Scientist: What is the target, and where does the binder sit?

Colleague: It is a translation elongation factor-like protein from Chloroflexota, possibly a single domain. An antibody Fv sits across several strands and their neighbouring loops. All structures and binding effects here come from modelling, not experiment.

Scientist: The target sequence is: MTNGERIGEVTHYYNKISVAVVKLSQDLKVGDSVHFLGRHTDLQQEITSMQIEHQSVTEVTAGDEVAIKVKQRVRRGDSVFKLTEE

The starting Fv, numbered sequentially along each chain, is: VH: QVQLVQSGAEVKKPGASVKVSCKASGYTFTSYFISWVRQAPGQGLEWMGVILNPDLIKYAQKLQGRVTMTTDTSTSTAYMELRSLRSDDTAVYYCARRTHYAMDVWGQGTTVTVSS VL: DIQMTQSPSSLSASVGDRVTITCRASEDVSKYLSWYQQKPGKAPKLLIYAASKLHTGVPSRFSGSGSGTDFTLTISSLQPEDFATYYCQQYSYGITFGQGTKLEIK

Structure prediction before any mutation:
Amino acid sequence: MTNGERIGEVTHYYNKISVAVVKLSQDLKVGDSVHFLGRHTDLQQEITSMQIEHQSVTEVTAGDEVAIKVKQRVRRGDSVFKLTEE
Amino acid sequence: QVQLVQSGAEVKKPGASVKVSCKASGYTFTSYFISWVRQAPGQGLEWMGVILNPDLIKYAQKLQGRVTMTTDTSTSTAYMELRSLRSDDTAVYYCARRTHYAMDVWGQGTTVTVSS
Amino acid sequence: DIQMTQSPSSLSASVGDRVTITCRASEDVSKYLSWYQQKPGKAPKLLIYAASKLHTGVPSRFSGSGSGTDFTLTISSLQPEDFATYYCQQYSYGITFGQGTKLEIK
């Protein structure tokens, strides 16, 4: 069992500030574990900060684009999975 | 019972290619990643890449351009092909079912020997 | 690339001993670390994921701890069947294994 669901896709990456913009198809909150996966990307991290319209948020619902601080470069088109513990 | 069963040992000459198969049973094949890991004699484990489907494949950077990973969902089988073989590709090649967390089920391994 | 360094490279211990194996990451990998056991001639087996979670069927004498860069695998009372090589593996950024720790039981 994969123990995670695909919750979105990276739409943009801002290199200078290490921020990924993600279009969400499911809810996300600070503290969740996510997996960014694509041809050049295999990154797992906790969500430490999120912003919508330059405002810090702790929760985001499905359908929104959200800016997420990322530890490493991610690429447009990368899949984003929200992880659950077994 | 979850199992991964790999194809048999191969002996190859430098410059040839090898294609190893990994047949899965006992679980929903399309719901898990398959990762490939190799181990040279007396050495540690080296990750080679991962595949979920044709749109979600990542190779280890040092193998990029020489390796191709595919799946056949109708037979629940994963394949790893390594081209332009060199003597330092001699290793046991494992497939493993990968969750996001870990490789929780492993195949028995396939020995590939590359010698002139 | 994130480098994983295990210590010690090998050790010998007696049945009943408490054994500790360490794994150090070159960068913060948070809790994204797994431990594997490999016996000679066999495929690796998953012991621990998420730094401290025991995989199903793993004896409770095995435990894992740590976060960030420093991780420990502990066997609280060594058994004869624990003779093996142990590998840590990070999965925070890409996948890398430690070089392994060979445990010999007298």

How does the first candidate, heavy S31A, look for binding?

Colleague: Unremarkable, with predicted binding about the same. This CDR-H1 serine only grazes target T2 and alanine makes no stable contact, so little seems at stake. The starting design remains the baseline.

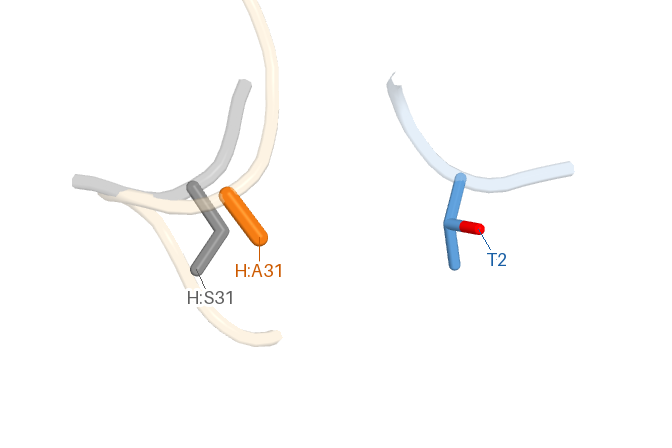
Heavy S31A beside target T2, with the old side chain gray, the new one orange and target residues blue. Each close-up shows one of several predicted models, with close polar atoms joined by dashes; the text follows the consensus of the predictions, so the two can differ.

Scientist: Explain what light Y32M does to binding.

Colleague: It leaves predicted binding essentially unchanged, so the baseline stays. In CDR-L1, methionine gives up tyrosine's hydrogen bonds to target S33 and the Q45 and E46 backbone. It still lies against Q44 and Q45, which may be enough.

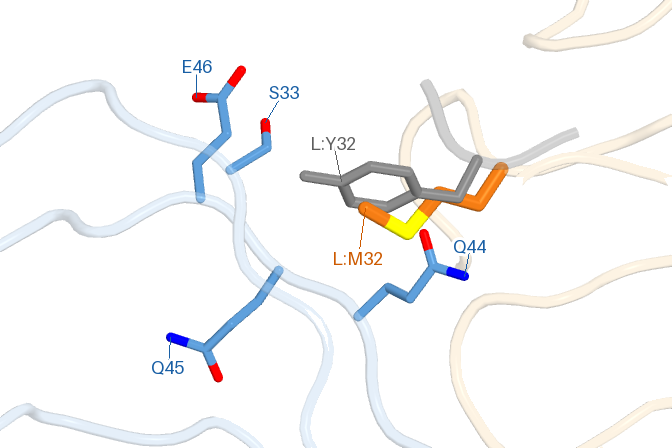
Light Y32M with target S33, Q44, Q45 and E46.

Scientist: Does heavy R98L with light D28T and K53Q help or hurt?

Colleague: It hurts badly in the prediction and is dropped. These CDR-H3, CDR-L1 and CDR-L2 residues formed salt bridges with target D42, K71 and E85, respectively. All become neutral, and no reliable pose emerges, so the blame cannot be divided.

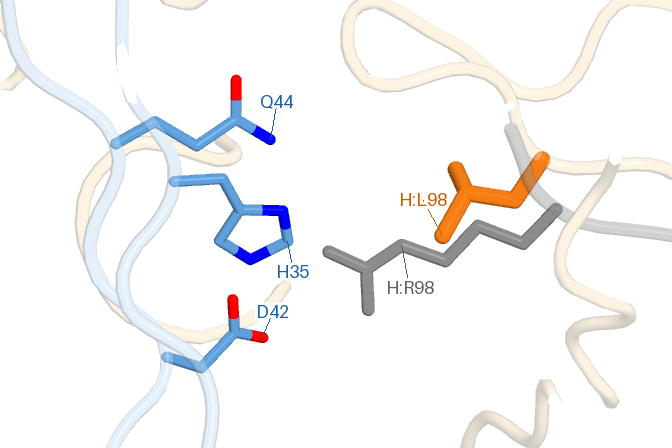
Heavy R98L with target H35, D42 and Q44.

Scientist: How does heavy R98I with light S92K look?

Colleague: Very poor; predicted binding deteriorates sharply, and we keep the baseline. Isoleucine cannot pair with target D42, while lysine crowds in where the CDR-L3 serine hydrogen-bonded to Q44. Either could matter, and the placement is again too uncertain to interpret.

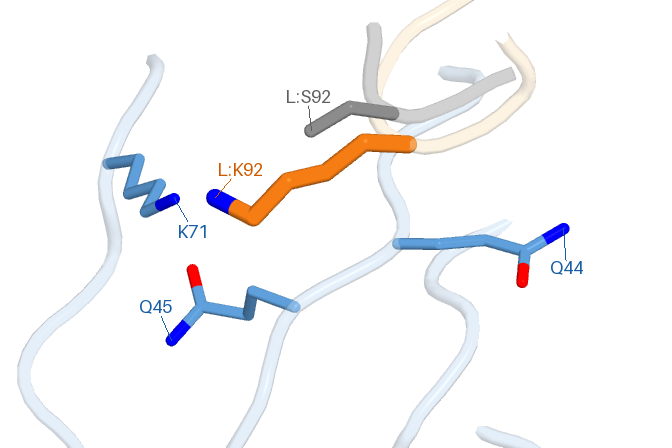
Light S92K overlaid on the baseline's pose, with target Q44, Q45 and K71.

Scientist: Explain what heavy K58L does.

Colleague: It enhances predicted binding and becomes the baseline. The CDR-H2 lysine rested against target H40, T41 and D42; leucine contacts R39, H40 and D42. Lysine made no salt bridge, so a nonpolar side chain probably supplies the packing without bringing a charge near R39.

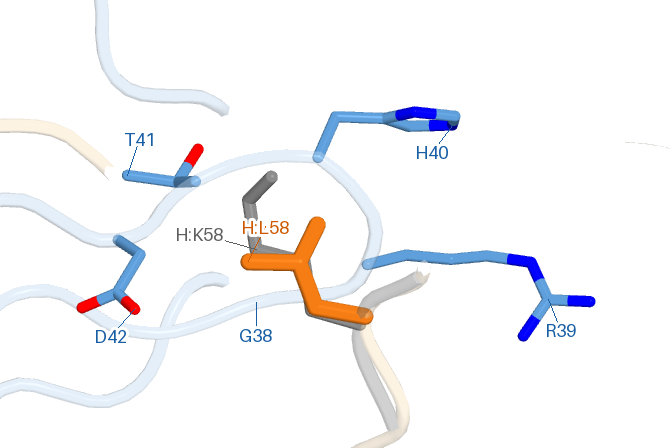
Heavy K58L with target G38 through D42.

Scientist: Does heavy L58N and H100S with light Y93R help or hurt?

Colleague: Neither, by prediction, so heavy L58 stays. Asparagine trades packing for hydrogen bonds to the target backbone at G38, R39 and T41. In CDR-H3, serine preserves histidine's bonds to H35 and Q44 but loses N3 and F81. In CDR-L3, arginine keeps Q72 and loses L43. Gains and losses may cancel.

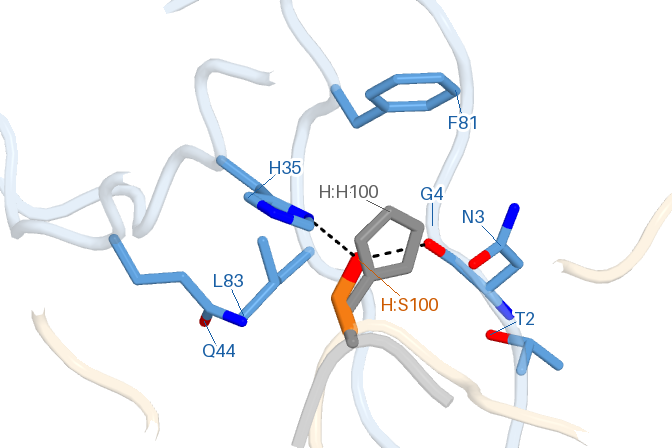
Heavy H100S with target residues including H35, Q44, F81 and L83.

Scientist: How does heavy I57V with light Y93I look?

Colleague: Promising: predicted binding improves, and both are carried forward. Heavy 57 in CDR-H2 only brushes target G38 and R39 either way, and isoleucine touches L43 and Q72 more lightly than tyrosine did. Light D28 and S92 gain hydrogen bonds to K71, and light Y32 to S33. The light-chain loops may settle better, but neither substitution can be credited alone.

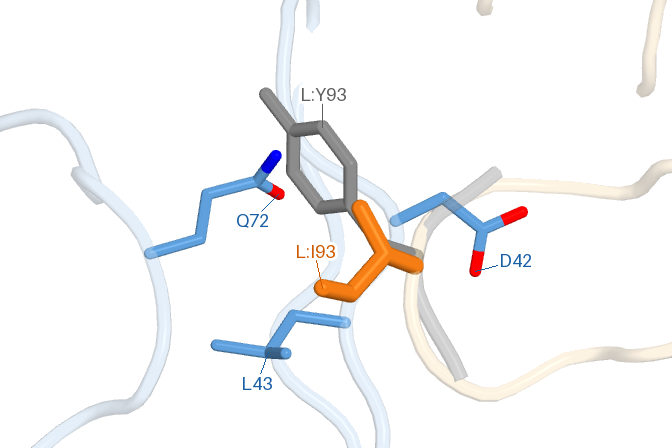
Light Y93I with target D42, L43 and Q72.

Scientist: Explain what heavy Y101W does.

Colleague: It strengthens predicted binding and joins the baseline. This CDR-H3 position retains its contacts with target N3 and L83 and its hydrogen bond to the T84 backbone. Tryptophan also packs against T84 and E85, so its broader ring probably covers this patch more fully.

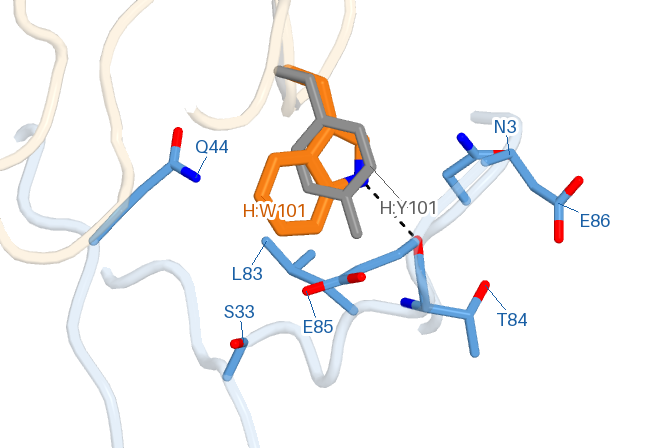
Heavy Y101W with target residues including N3, L83, T84 and E85.

Scientist: Does heavy S31L, D55Q and R98Y help or hurt?

Colleague: It hurts predicted binding severely and is set aside. Leucine picks up target T2, glutamine in CDR-H2 loses a faint touch on R39, and tyrosine leans on H35 in place of arginine's salt bridge to D42. Every candidate so far lacking heavy R98 fares much worse, which implicates that bridge without isolating it.

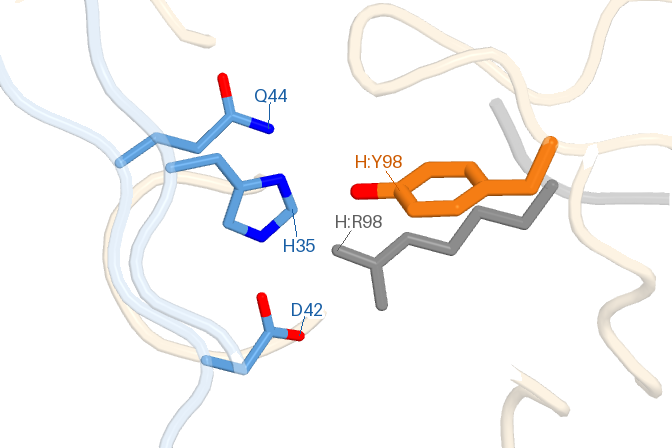
Heavy R98Y with target H35, D42 and Q44.

Scientist: How does light Y32I look?

Colleague: Very poor; computed binding falls steeply, so tyrosine stays. It spanned target Q44, Q45 and E46, hydrogen-bonding to S33, E46 and the Q45 backbone. Isoleucine reaches only Q44. Since methionine was tolerated on an earlier baseline, reach may matter more than hydrogen bonding.

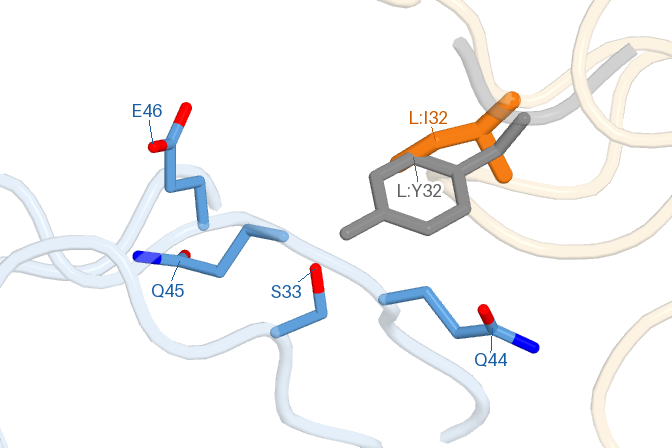
Light Y32I with target S33, Q44, Q45 and E46.

Scientist: Explain what heavy H100V with light D28E and Y32N does.

Colleague: It greatly impairs predicted binding, and none is kept. Valine loses target H35 and F81, glutamate loses aspartate's bonds to K71, and asparagine holds only the Q44 backbone. Another short residue at light 32 fits the argument about reach, though all three could contribute.

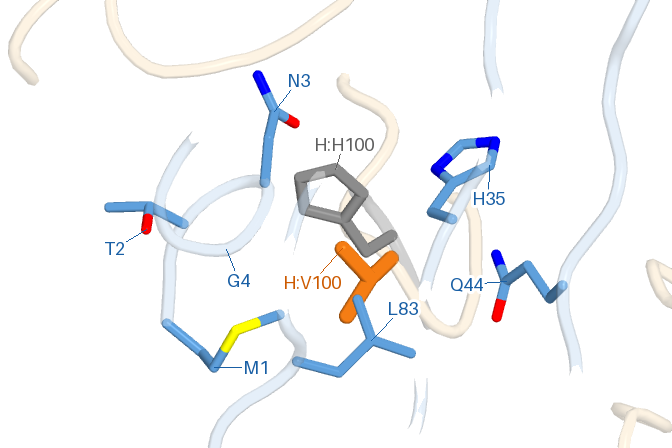
Heavy H100V with target residues including N3, H35, Q44 and L83.

Scientist: Does light I93K help or hurt?

Colleague: It hurts, according to the model, so isoleucine stays. Both contact target Q72, and some heavy-chain contacts shift, without a clear explanation. A positive charge near target K71 might be unwelcome, although arginine here was part of a neutral combination.

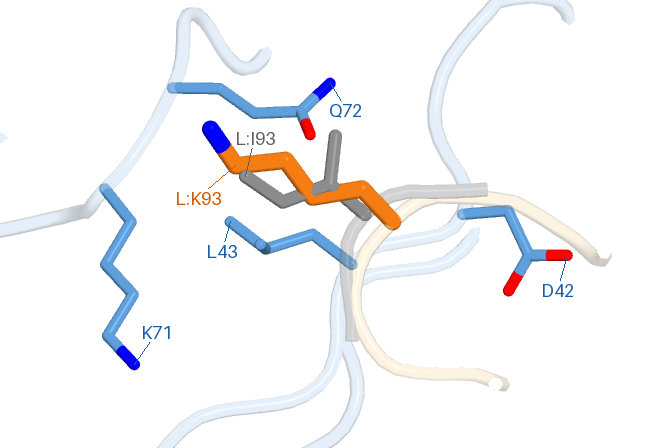
Light I93K with target D42, L43, K71 and Q72.

Scientist: How does light S92P look?

Colleague: Very poor, with predicted binding far weaker and the baseline retained. Serine bonded to target K71 and, backbone to backbone, to Q44. Proline lacks both the hydroxyl and the backbone NH, and restricts the loop. That plausibly breaks the pairing, but there is no trustworthy pose to confirm it.

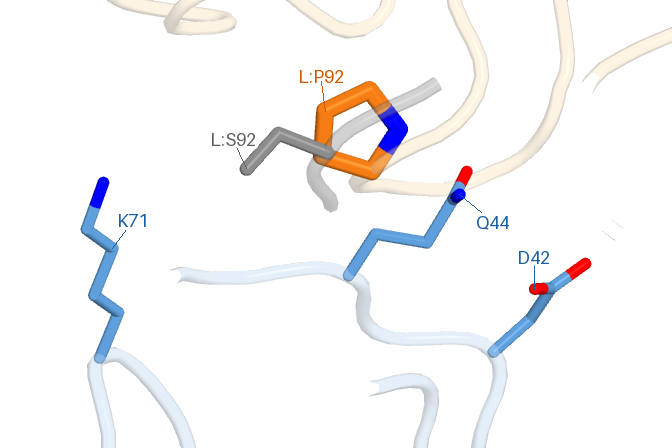
Light S92P with target D42, Q44 and K71.

Scientist: Explain what light I93A does.

Colleague: It weakens predicted binding and is discarded. Isoleucine packed against target Q72, whereas alanine merely skims D42, L43 and Q72. A methyl group is probably too small for this spot.

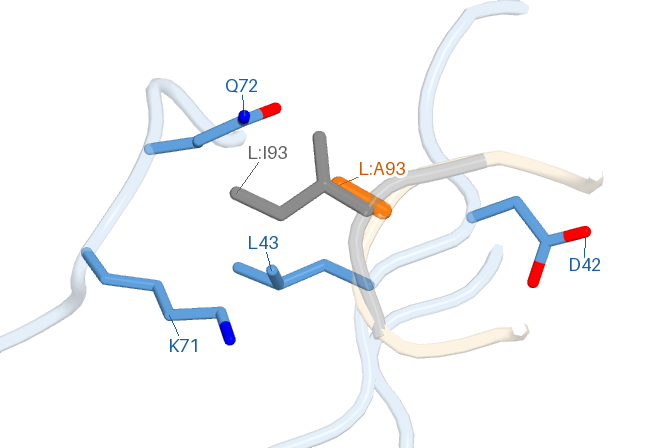
Light I93A with target D42, L43, K71 and Q72.

Scientist: Does heavy F33L and L52Y with light G94F help or hurt?

Colleague: It helps predicted binding, and all three enter the baseline. Heavy 33 in CDR-H1 still contacts target M1 and L37, and heavy 52 in CDR-H2 still hardly reaches M1. In CDR-L3, phenylalanine keeps glycine's backbone bond to D42 and adds packing against H40 and D42. That is the likeliest gain, though it is not tested alone.

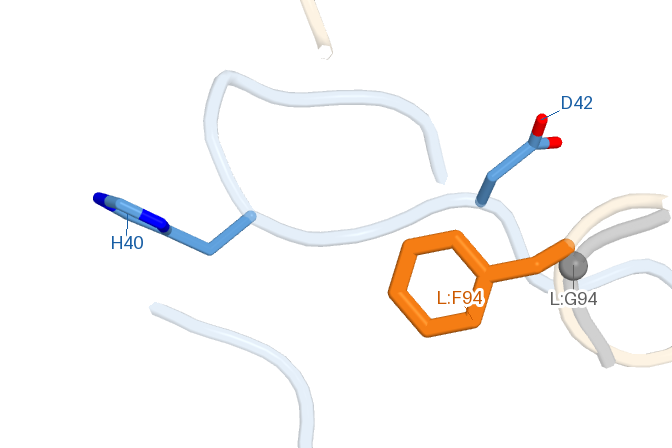
Light G94F with target H40 and D42.

Scientist: How does light S30R look?

Colleague: Poor; predicted binding deteriorates, so serine stays. In CDR-L1, arginine turns a hydrogen bond with target E46 into a salt bridge. However, it sits near the like-charged K71, and light K31 loses its bridge to E85. Those costs apparently outweigh the gain.

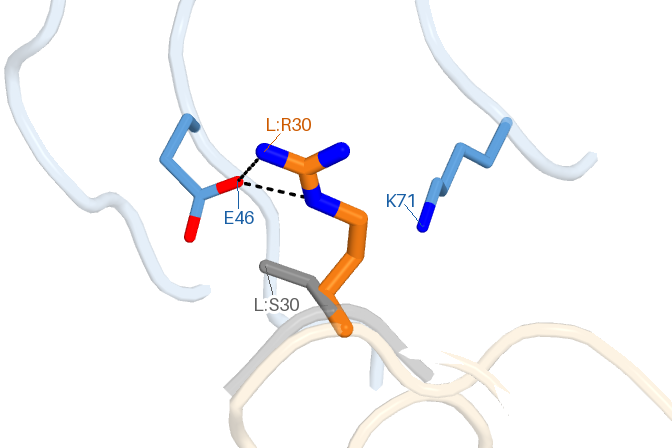
Light S30R with target E46 and K71.

Scientist: Which design is best overall?

Colleague: The one with heavy F33L, L52Y, I57V, K58L and Y101W, plus light Y93I and G94F. It is predicted to bind far better than the start, with a confidently modelled interface.

Its sequence is: VH: QVQLVQSGAEVKKPGASVKVSCKASGYTFTSYLISWVRQAPGQGLEWMGVIYNPDLVLYAQKLQGRVTMTTDTSTSTAYMELRSLRSDDTAVYYCARRTHWAMDVWGQGTTVTVSS VL: DIQMTQSPSSLSASVGDRVTITCRASEDVSKYLSWYQQKPGKAPKLLIYAASKLHTGVPSRFSGSGSGTDFTLTISSLQPEDFATYYCQQYSIFITFGQGTKLEIK

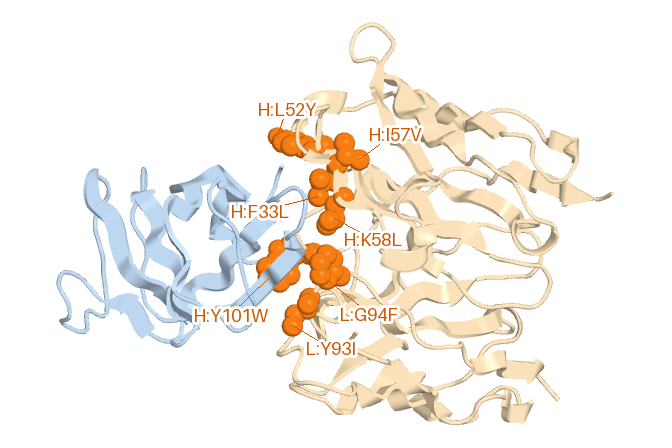
The final complex, with the target pale blue, the binder pale orange and side chains that differ from the start as orange spheres.

Scientist: So what does this target want from a binder?

Colleague: The predictions favor backbone pairing of light S92 and F94 with target Q44 and D42, with heavy R98 supplying a positive partner for D42. Around that core, they favor a long side chain at light 32 across Q44 and Q45, tryptophan at heavy 101 over L83, and leucine at heavy 58 beside H40. Light 93 suits isoleucine against Q72, light 94 accommodates an aromatic ring, and heavy 100 probably needs a hydrogen-bonding side chain for H35.

They argue against replacing heavy R98, proline at light 92, short residues at light 32, alanine or lysine at light 93, and arginine at light 30, close to target K71.